Engineer: The target is a DUF488 domain-containing protein from Candidatus Bathyarchaeota archaeon.

Target sequence: MVKVYTIGYAEREISDFINILKKHNVTVLVDIRRFPKSKYPAFEKENLKSILKKNGLKYVFLGESLGGFVKGGYEKYMKTQKFRDGFKVLLDLIEKETVMLMCREKKAKYCHRRFIANLLEKLGVKVIHL

Starting binder sequence: MSEKEEAIKDMIDAIQEYADYFDAQGKSEEMAKELGLTIEEIEKLMEAMMKIMEKLEEELSELQ

The two are predicted to dock like this:
């Protein structure tokens, strides 16, 4: 069974965050944030990409297609071609890599990633929220 | 100078927290109901916040 992890970076130190990725044998972090910026420098997009590379991990940004904070709300947005195109890229990554989906919010139920997770589960992908 | 940078970072974080809250609702209708606004007002607010975020990012990059 193909599986995917999800995580929010809120309330996590970068060193603990990296250790979680390594513990689960994650090979690529998929960043699904609409705004890939952070009050915490390590979680800014370019810094995070560099830190991951130093730790032998890949970074893929899909926030343009899969990001939240969309007109009409995320449930309506999921019906758009832009979302569908990004989701296809995500599915291809899941087939080839051990994927961790990342956004900001600590709990998946308070984040747009819960909707992505539900869709993945309908397709037979096991989703593990960390 | 440092205080301005911190204020910009705090605003970026606040907008991101609001965006997470908006996403938790799943629909603009639910958010409009929660805030006592029309759907049109909610979506105009979203557009303004996206523009503000872009400007804050530009200002932050100029300070760093």
């Amino acid at each position: 069974m193909v599986k995917v992890y999800t995580i929010g970076y809120a309330e996590r130190e970068i060193s603990d965050f990296i250790n979680i990725l390594k513990k689960h044998n994650v090979t690529v972090l998929v960043d699904i944030r609409r705004f890939p910026k952070s009050k915490y420098p390590a979680f800014e997009k370019e810094n995070l990409k560099s830190i991951l590379k130093k730790n032998g991990l890949k970074y893929v940004f899909l926030g343009e297609s899969l990001g939240g904070f969309v007109k009409g709300g995320y449930e309506k947005y999921m019906k758009t071609q832009k979302f569908r195109d990004g989701f296809k890229v995500l599915l291809d990554l899941i087939e080839k890599e051990t994927v961790m989906l990342m956004c900001r919010e600590k709990k998946a139920k308070y984040c747009h990633r819960r909707f992505i997770a539900n869709l993945l589960e309908k397709l037979g992908v096991k989703v593990i929220h960390l | 100078m440092s205080e301005k940078e911190e204020a910009i970072k705090d605003m970026i974080d606040a907008i991101q927290e609001y965006a997470d809250y908006f996403d938790a609702q799943g629909k603009s209708e639910e958010m409009a109901k929660e805030l006592g606004l029309t759907i049109e007002e909610i979506e105009k607010l979203m557009e303004a916040m996206m523009k503000i975020m872009e400007k804050l990012e530009e200002e932050l990059s100029e300070l760093q």

Analyst: Every structure and binding outcome here is a prediction, with no measurement behind it.

Engineer: The binder's Phe22, in helix 1, rests against the target's Phe69 and Gly73. Is binding better after Phe22Met, or not?

Analyst: No, it's predicted to be worse. Met22 makes no lasting contact, and the binder's Tyr18 and Met46 lose touch with the target's Phe69 and Lys71, respectively. A flexible chain probably supports this target loop less well than a broad, rigid ring. The starting design remains the parent, the best design so far.

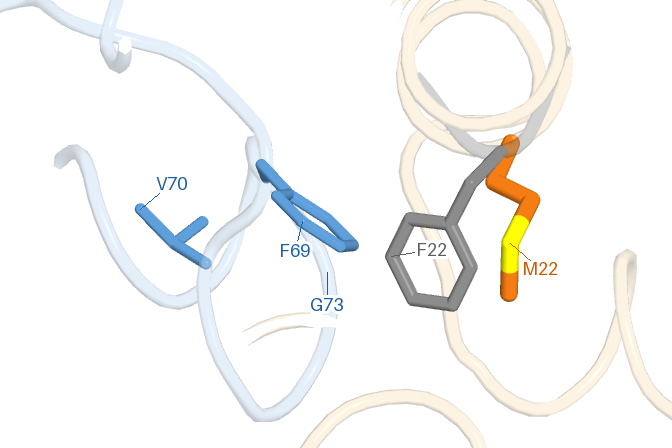
Phe22Met near the target's Phe69, Val70 and Gly73, with the old side chain gray, the new one orange and target residues blue. Throughout, dashed lines are the polar contacts of just the one model drawn; some don't hold up in repeat predictions, and the text doesn't count them.

Engineer: In the same helix, Gln16 lies against the target's Phe35 and hydrogen-bonds to the backbone of Phe35 and Lys37. Should Gln16Lys be avoided?

Analyst: Yes, predicted binding drops sharply, and the binder has no reliable placement. Glutamine's amide can both donate and accept hydrogen bonds, whereas lysine only donates. Lysine also brings positive charge to an already basic patch, which may add to the damage.

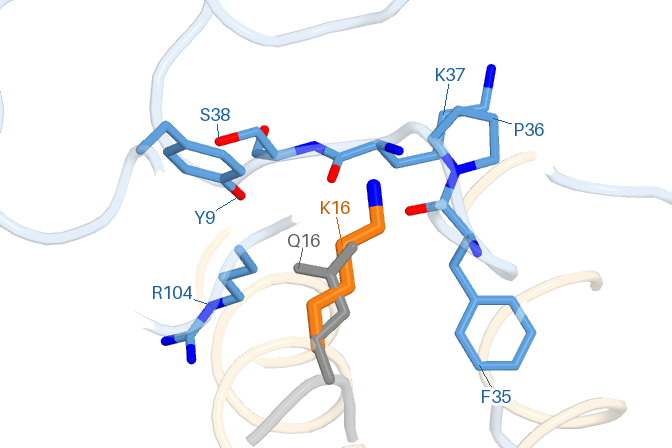
Gln16Lys overlaid on the parent's pose, with the target's Phe35, Lys37 and Arg104.

Engineer: Asp13, also in helix 1, touches the target's Lys39 and forms a salt bridge with its Arg104. Is the interaction likely to be reinforced by Asp13Ser?

Analyst: No, it's predicted to be undermined. The bound arrangement is uncertain, so serine's contacts are unknown, but a neutral hydroxyl presumably cannot replace a carboxylate between two positive side chains.

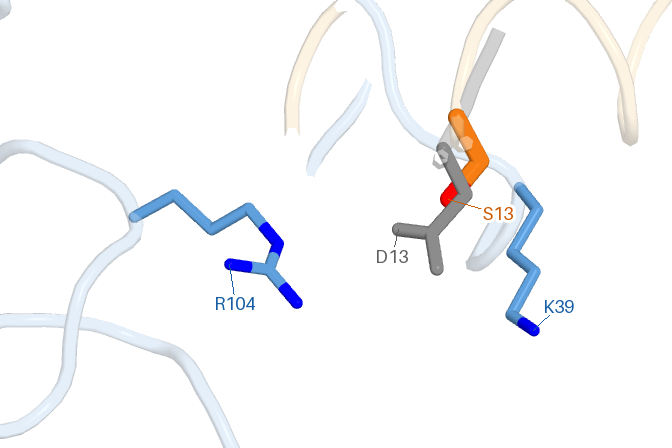
Asp13Ser beside the target's Lys39 and Arg104.

Engineer: If you tried Asp13Ile, replacing that same partner of the target's Lys39 and Arg104, what would you anticipate?

Analyst: A decline in predicted binding, again without a dependable pose. Since a small polar residue and a hydrophobic one both fall short, the negative charge is probably what matters here.

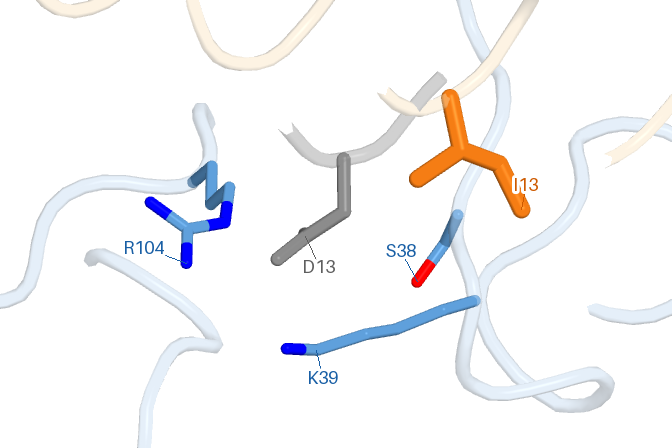
Asp13Ile beside the target's Ser38, Lys39 and Arg104.

Engineer: The binder's Glu29, in helix 2, only grazes the target's Gly72, while Met46, in helix 3, nestles against the target's Phe69, Val70 and Lys71. Were the binder to carry Glu29Arg and Met46Trp, how would it fare?

Analyst: Far worse than the parent in the prediction, with no convincing complex. Tryptophan may be too bulky for the space along the loop, and arginine may be unwelcome near the target's Lys71. Their effects can't be separated.

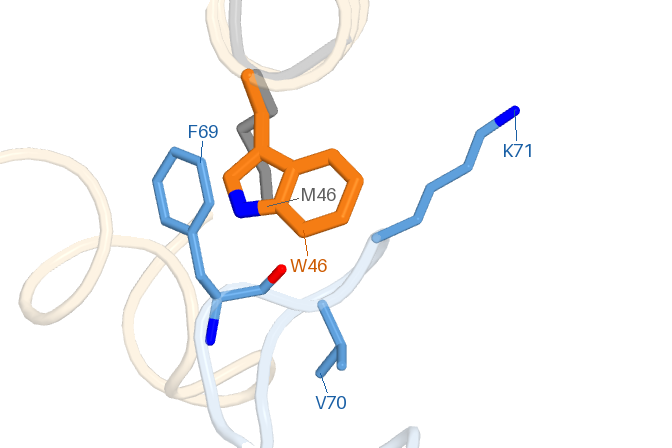
Met46Trp overlaid on the parent's pose, with the target's Phe69, Val70 and Lys71.

Engineer: Glu43, in binder helix 3, leans on the target's Lys71 and hydrogen-bonds to the backbone of its Gly72. Assess whether Glu43Tyr damages binding.

Analyst: It does; modelled binding suffers badly, and no clear pose emerges. Tyrosine removes a negative charge beside a lysine, and its ring probably cannot reproduce the backbone hydrogen bond.

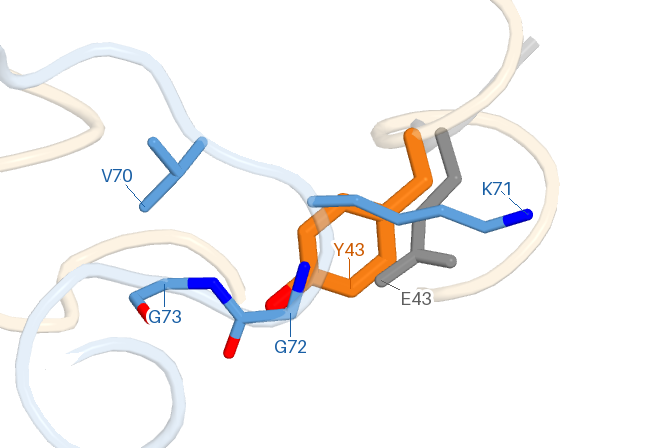
Glu43Tyr overlaid on the parent's pose, with the target's Val70, Lys71, Gly72 and Gly73.

Engineer: The binder's Glu17, in helix 1, and Glu47, in helix 3, form salt bridges with the target's Arg104 and Lys71, respectively. Is binding better after Glu17Asp and Glu47Asp, or not?

Analyst: Better, yes, and by a large predicted margin. Both bridges persist, and the binder gains packing elsewhere: Gln16 with the target's Arg104, Phe22 with its Val70, and Met50 with its Arg34. Aspartate keeps the charge on a chain one carbon shorter, which may let the helices settle closer. Neither substitution can be credited alone, and both go into the new parent.

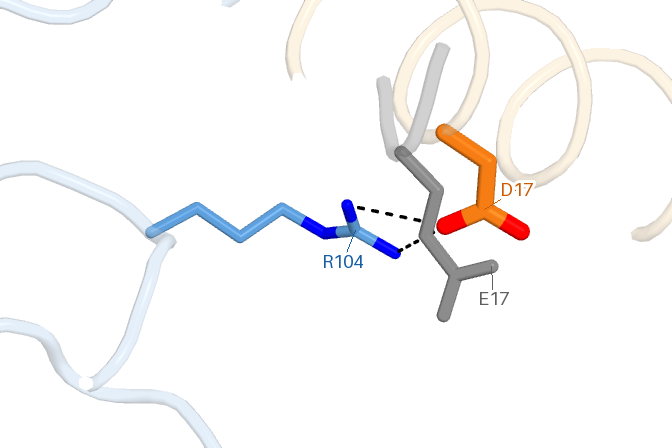
Glu17Asp beside the target's Arg104.

Engineer: Met53, in binder helix 3, sits against the target's Phe35. Should Met53Ala be avoided?

Analyst: Yes, computed binding falls steeply, and the binder's position becomes uncertain. Alanine's methyl group probably cannot reach the ring, leaving a gap in the hydrophobic packing.

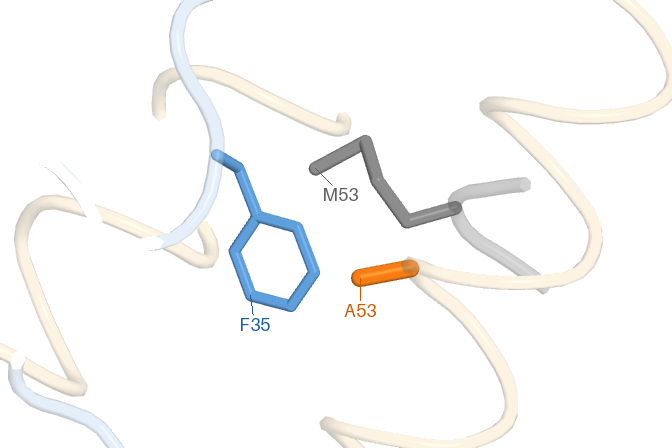
Met53Ala beside the target's Phe35.

Engineer: In this parent, Phe22 touches the target's Phe69, Val70 and Gly73. Is the interaction likely to be reinforced by Phe22Tyr?

Analyst: No, it's predicted to stay about as it is. Tyr22 keeps the packing with the target's Phe69 and Val70 and adds hydrogen bonds to the backbone of its Val70, Gly72 and Gly73. However, the binder's Ser28 loses its packing and backbone-to-backbone bond with that Gly72. The gains and losses may cancel, and the parent keeps phenylalanine.

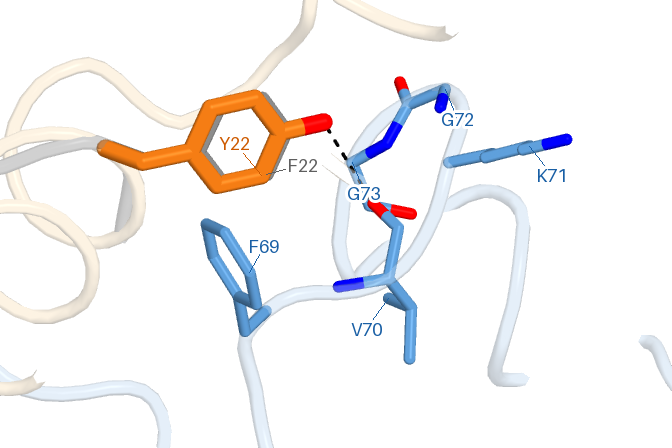
Phe22Tyr beside the target's loop from Phe69 to Gly73.

Engineer: The binder's Gln16 bonds to the target backbone at Phe35 and Lys37 and touches its Phe35 and Arg104. The binder's Glu43 holds the target's Lys71 and Gly72. What would you anticipate from Gln16Ala with Glu43Trp?

Analyst: A large decline in predicted binding, with no trustworthy pose. Alanine has no amide and tryptophan no carboxylate, so two separate grips on the target backbone are probably lost together. How much each costs is unclear.

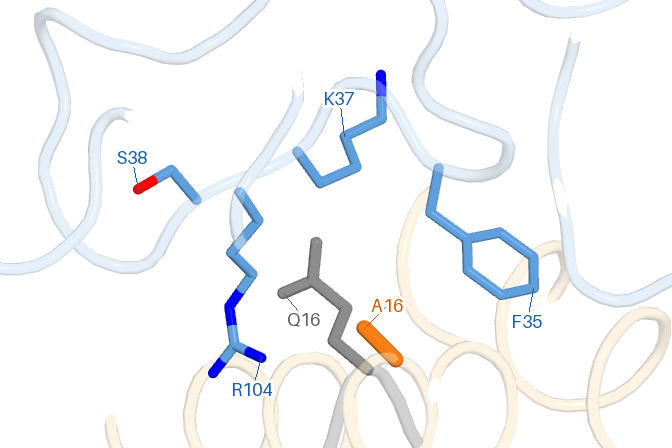
Gln16Ala overlaid on the parent's pose, with the target's Phe35, Lys37 and Arg104.

Engineer: Ala19, in binder helix 1, touches the target's Phe35 and Phe69, and the binder's Met46 spans the target's Phe69, Val70 and Lys71. Were the binder to carry Ala19Ser and Met46Leu, how would it fare?

Analyst: It's expected to bind far worse than the parent. Both new residues still meet the target's Phe69, and Leu46 keeps its Lys71 contact, but Ser19 loses the target's Phe35, and the binder's Leu46 and Phe22 both lose its Val70. The binder's Asp23 also gives up a hydrogen bond to the target's Arg114. New contacts with the target's His112 and Glu75 apparently don't compensate. A hydroxyl between two rings, leucine's shorter reach, or both could be responsible.

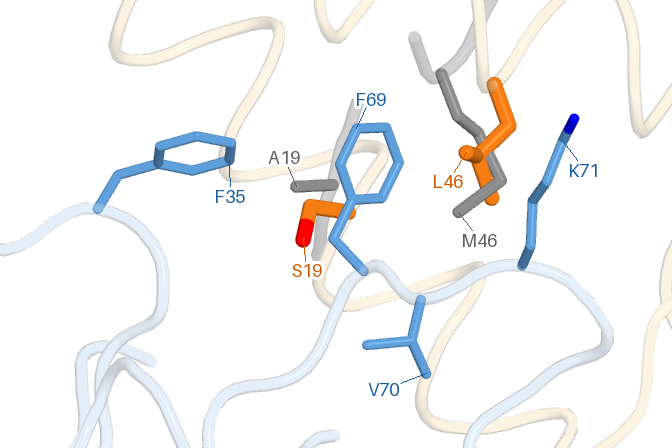
Met46Leu and Ala19Ser with the target's Phe35, Phe69, Val70 and Lys71.

Engineer: Ser28, in binder helix 2, touches the target's Gly72 and hydrogen-bonds to it through both backbone and side chain. Met50, in helix 3, contacts the target's Arg34, Phe35 and Phe69. Assess whether Ser28Ala with Met50Gln damages binding.

Analyst: It does; predicted binding suffers greatly, and the complex is poorly defined. Alanine removes a bonding hydroxyl, while glutamine puts a polar amide against two aromatic rings. Either could explain the loss.

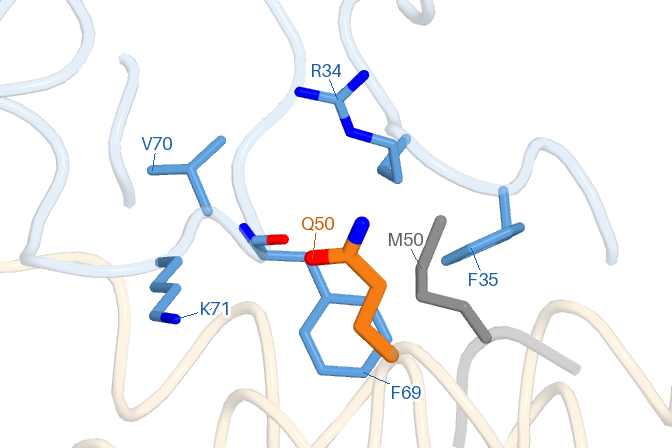
Met50Gln near the target's Arg34, Phe35 and Phe69.

Engineer: Tyr21, in binder helix 1, has no consistent target contact, whereas the binder's Met50 meets the target's Arg34, Phe35 and Phe69. Is binding better after Tyr21Glu and Met50Leu, or not?

Analyst: No, it's computed to be much worse, with no settled placement. Leucine is hydrophobic but branched, and may not span those three residues. Tyr21 might also support the binder's own fold, so the blame can't be assigned.

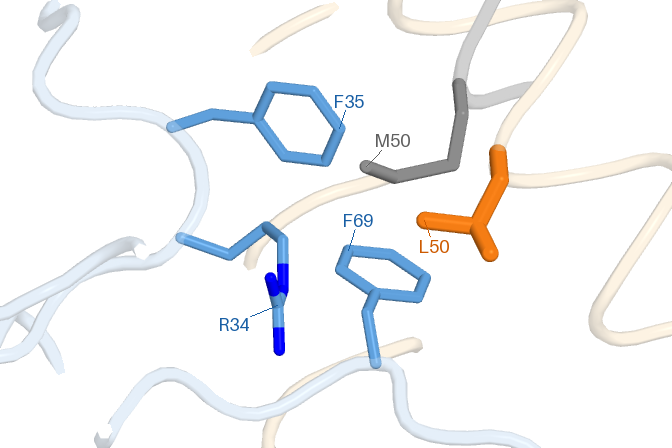
Met50Leu near the target's Arg34, Phe35 and Phe69.

Engineer: Lys27, in the binder loop between helices 1 and 2, just brushes the target's Gly72, Gly73 and Glu75. Should Lys27Gly be avoided?

Analyst: No, it boosts predicted binding, and this variant becomes the parent. Gly27 only skims the two target glycines, and the binder's Phe22 loses contact with the target's Gly73, so the contacts don't explain the gain. Glycine may simply let the loop turn with less strain.

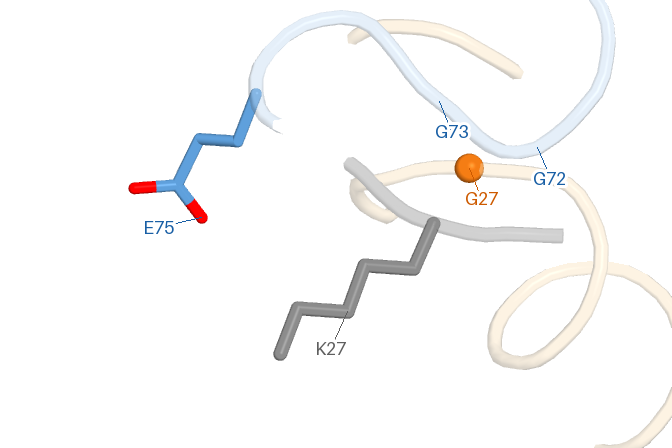
Lys27Gly near the target's Gly72, Gly73 and Glu75.

Engineer: The binder's Tyr21 still lacks a steady partner, and its Met46 still lies along the target's Phe69, Val70 and Lys71. Is the interaction likely to be reinforced by Tyr21Glu with Met46Val?

Analyst: No, the prediction has it undermined. Glu21 finds no steady partner either, and Val46 keeps the target's Phe69 and Lys71 but misses its Val70. The binder's Asp47 gains packing with that Lys71, while its Ser28 loses the backbone-to-backbone bond with the target's Gly72. Valine may be too short, though Tyr21Glu could contribute.

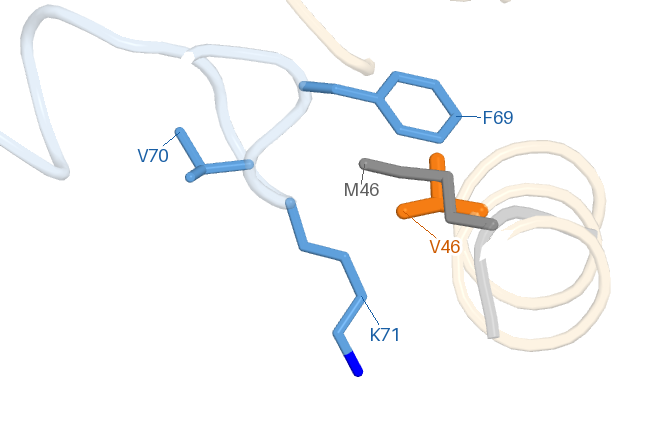
Met46Val beside the target's Phe69, Val70 and Lys71.

Engineer: The binder's Gln16 has its two bonds to the target backbone and touches the target's Phe35 and Arg104. The binder's Phe22 rests on the target's Phe69 and Val70. If you tried Gln16Leu with Phe22Gln, what would you anticipate?

Analyst: A decline in modelled binding. Leu16 keeps the packing but loses the hydrogen bonds, and Gln22 reaches only the target's Phe69. The binder's Ile15 also leaves the target's Phe35, and its Ser28 keeps less of its hold on the target's Gly72. The amide and the ring may both be missed.

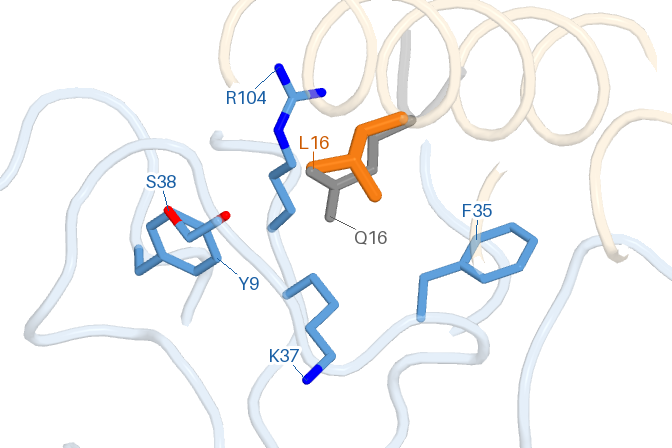
Gln16Leu near the target's Phe35, Lys37 and Arg104.

Engineer: In binder helix 1, Asp20 forms a salt bridge with the target's Arg104, close to its like-charged Glu105. The binder's Asp23 touches the target's Gly68, bonds to its Phe69 backbone, and uses its own backbone to bond with the target's Arg114. Were the binder to carry Asp20Trp and Asp23Tyr, how would it fare?

Analyst: Far worse than the parent, by prediction, and without a credible pose. Any relief from repulsion is probably outweighed by losing the salt bridge and crowding a polar site with two large rings. Neither substitution is seen alone.

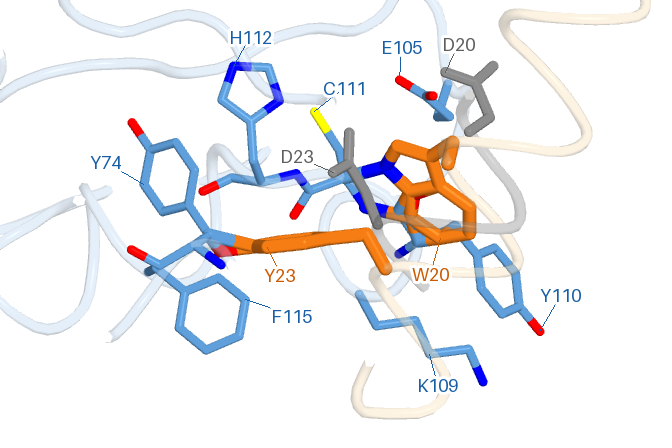
Asp20Trp and Asp23Tyr near the target's Tyr74, Glu105, Tyr110 and His112.

Engineer: Which design ranks highest overall?

Analyst: The one carrying Glu17Asp, Lys27Gly and Glu47Asp, which is predicted to bind far better than the start.

Its sequence: MSEKEEAIKDMIDAIQDYADYFDAQGGSEEMAKELGLTIEEIEKLMDAMMKIMEKLEEELSELQ

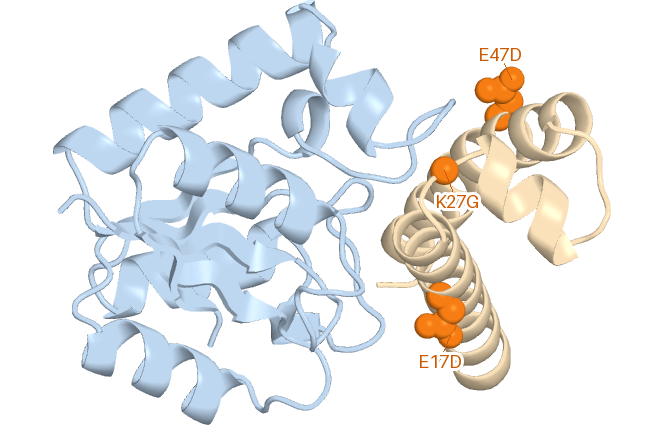
The whole final complex, with the target pale blue, the binder pale orange and the side chains that differ from the start as orange spheres.

Engineer: What does this target want from a binder?

Analyst: The predictions favor acidic residues facing its positive charges: binder Asp13, Asp17 and Asp20 around the target's Arg104, and binder Glu43 and Asp47 beside its Lys71. Length seems to matter too, since aspartates at 17 and 47, as a pair, outrank glutamates.

They also favor close hydrophobic packing over the target's Phe35 and Phe69, supplied by the binder's Ala19, methionines at 46, 50 and 53, and phenylalanine or tyrosine at 22. Around that patch, the binder's Gln16, Asp23, Ser28 and Glu43 hydrogen-bond to the backbone of target loops, and glycine is preferred to lysine at binder position 27.

The predictions argue against removing the charge at 13, putting lysine at 16, losing the ring at 22, placing an aromatic residue at 43 or trimming 53 to alanine. With less certainty, because those substitutions come in pairs, they also disfavor branched replacements at 46 and 50, polar ones at 19 and 50, alanine at 28, and bulky rings at 20, 23 and 46.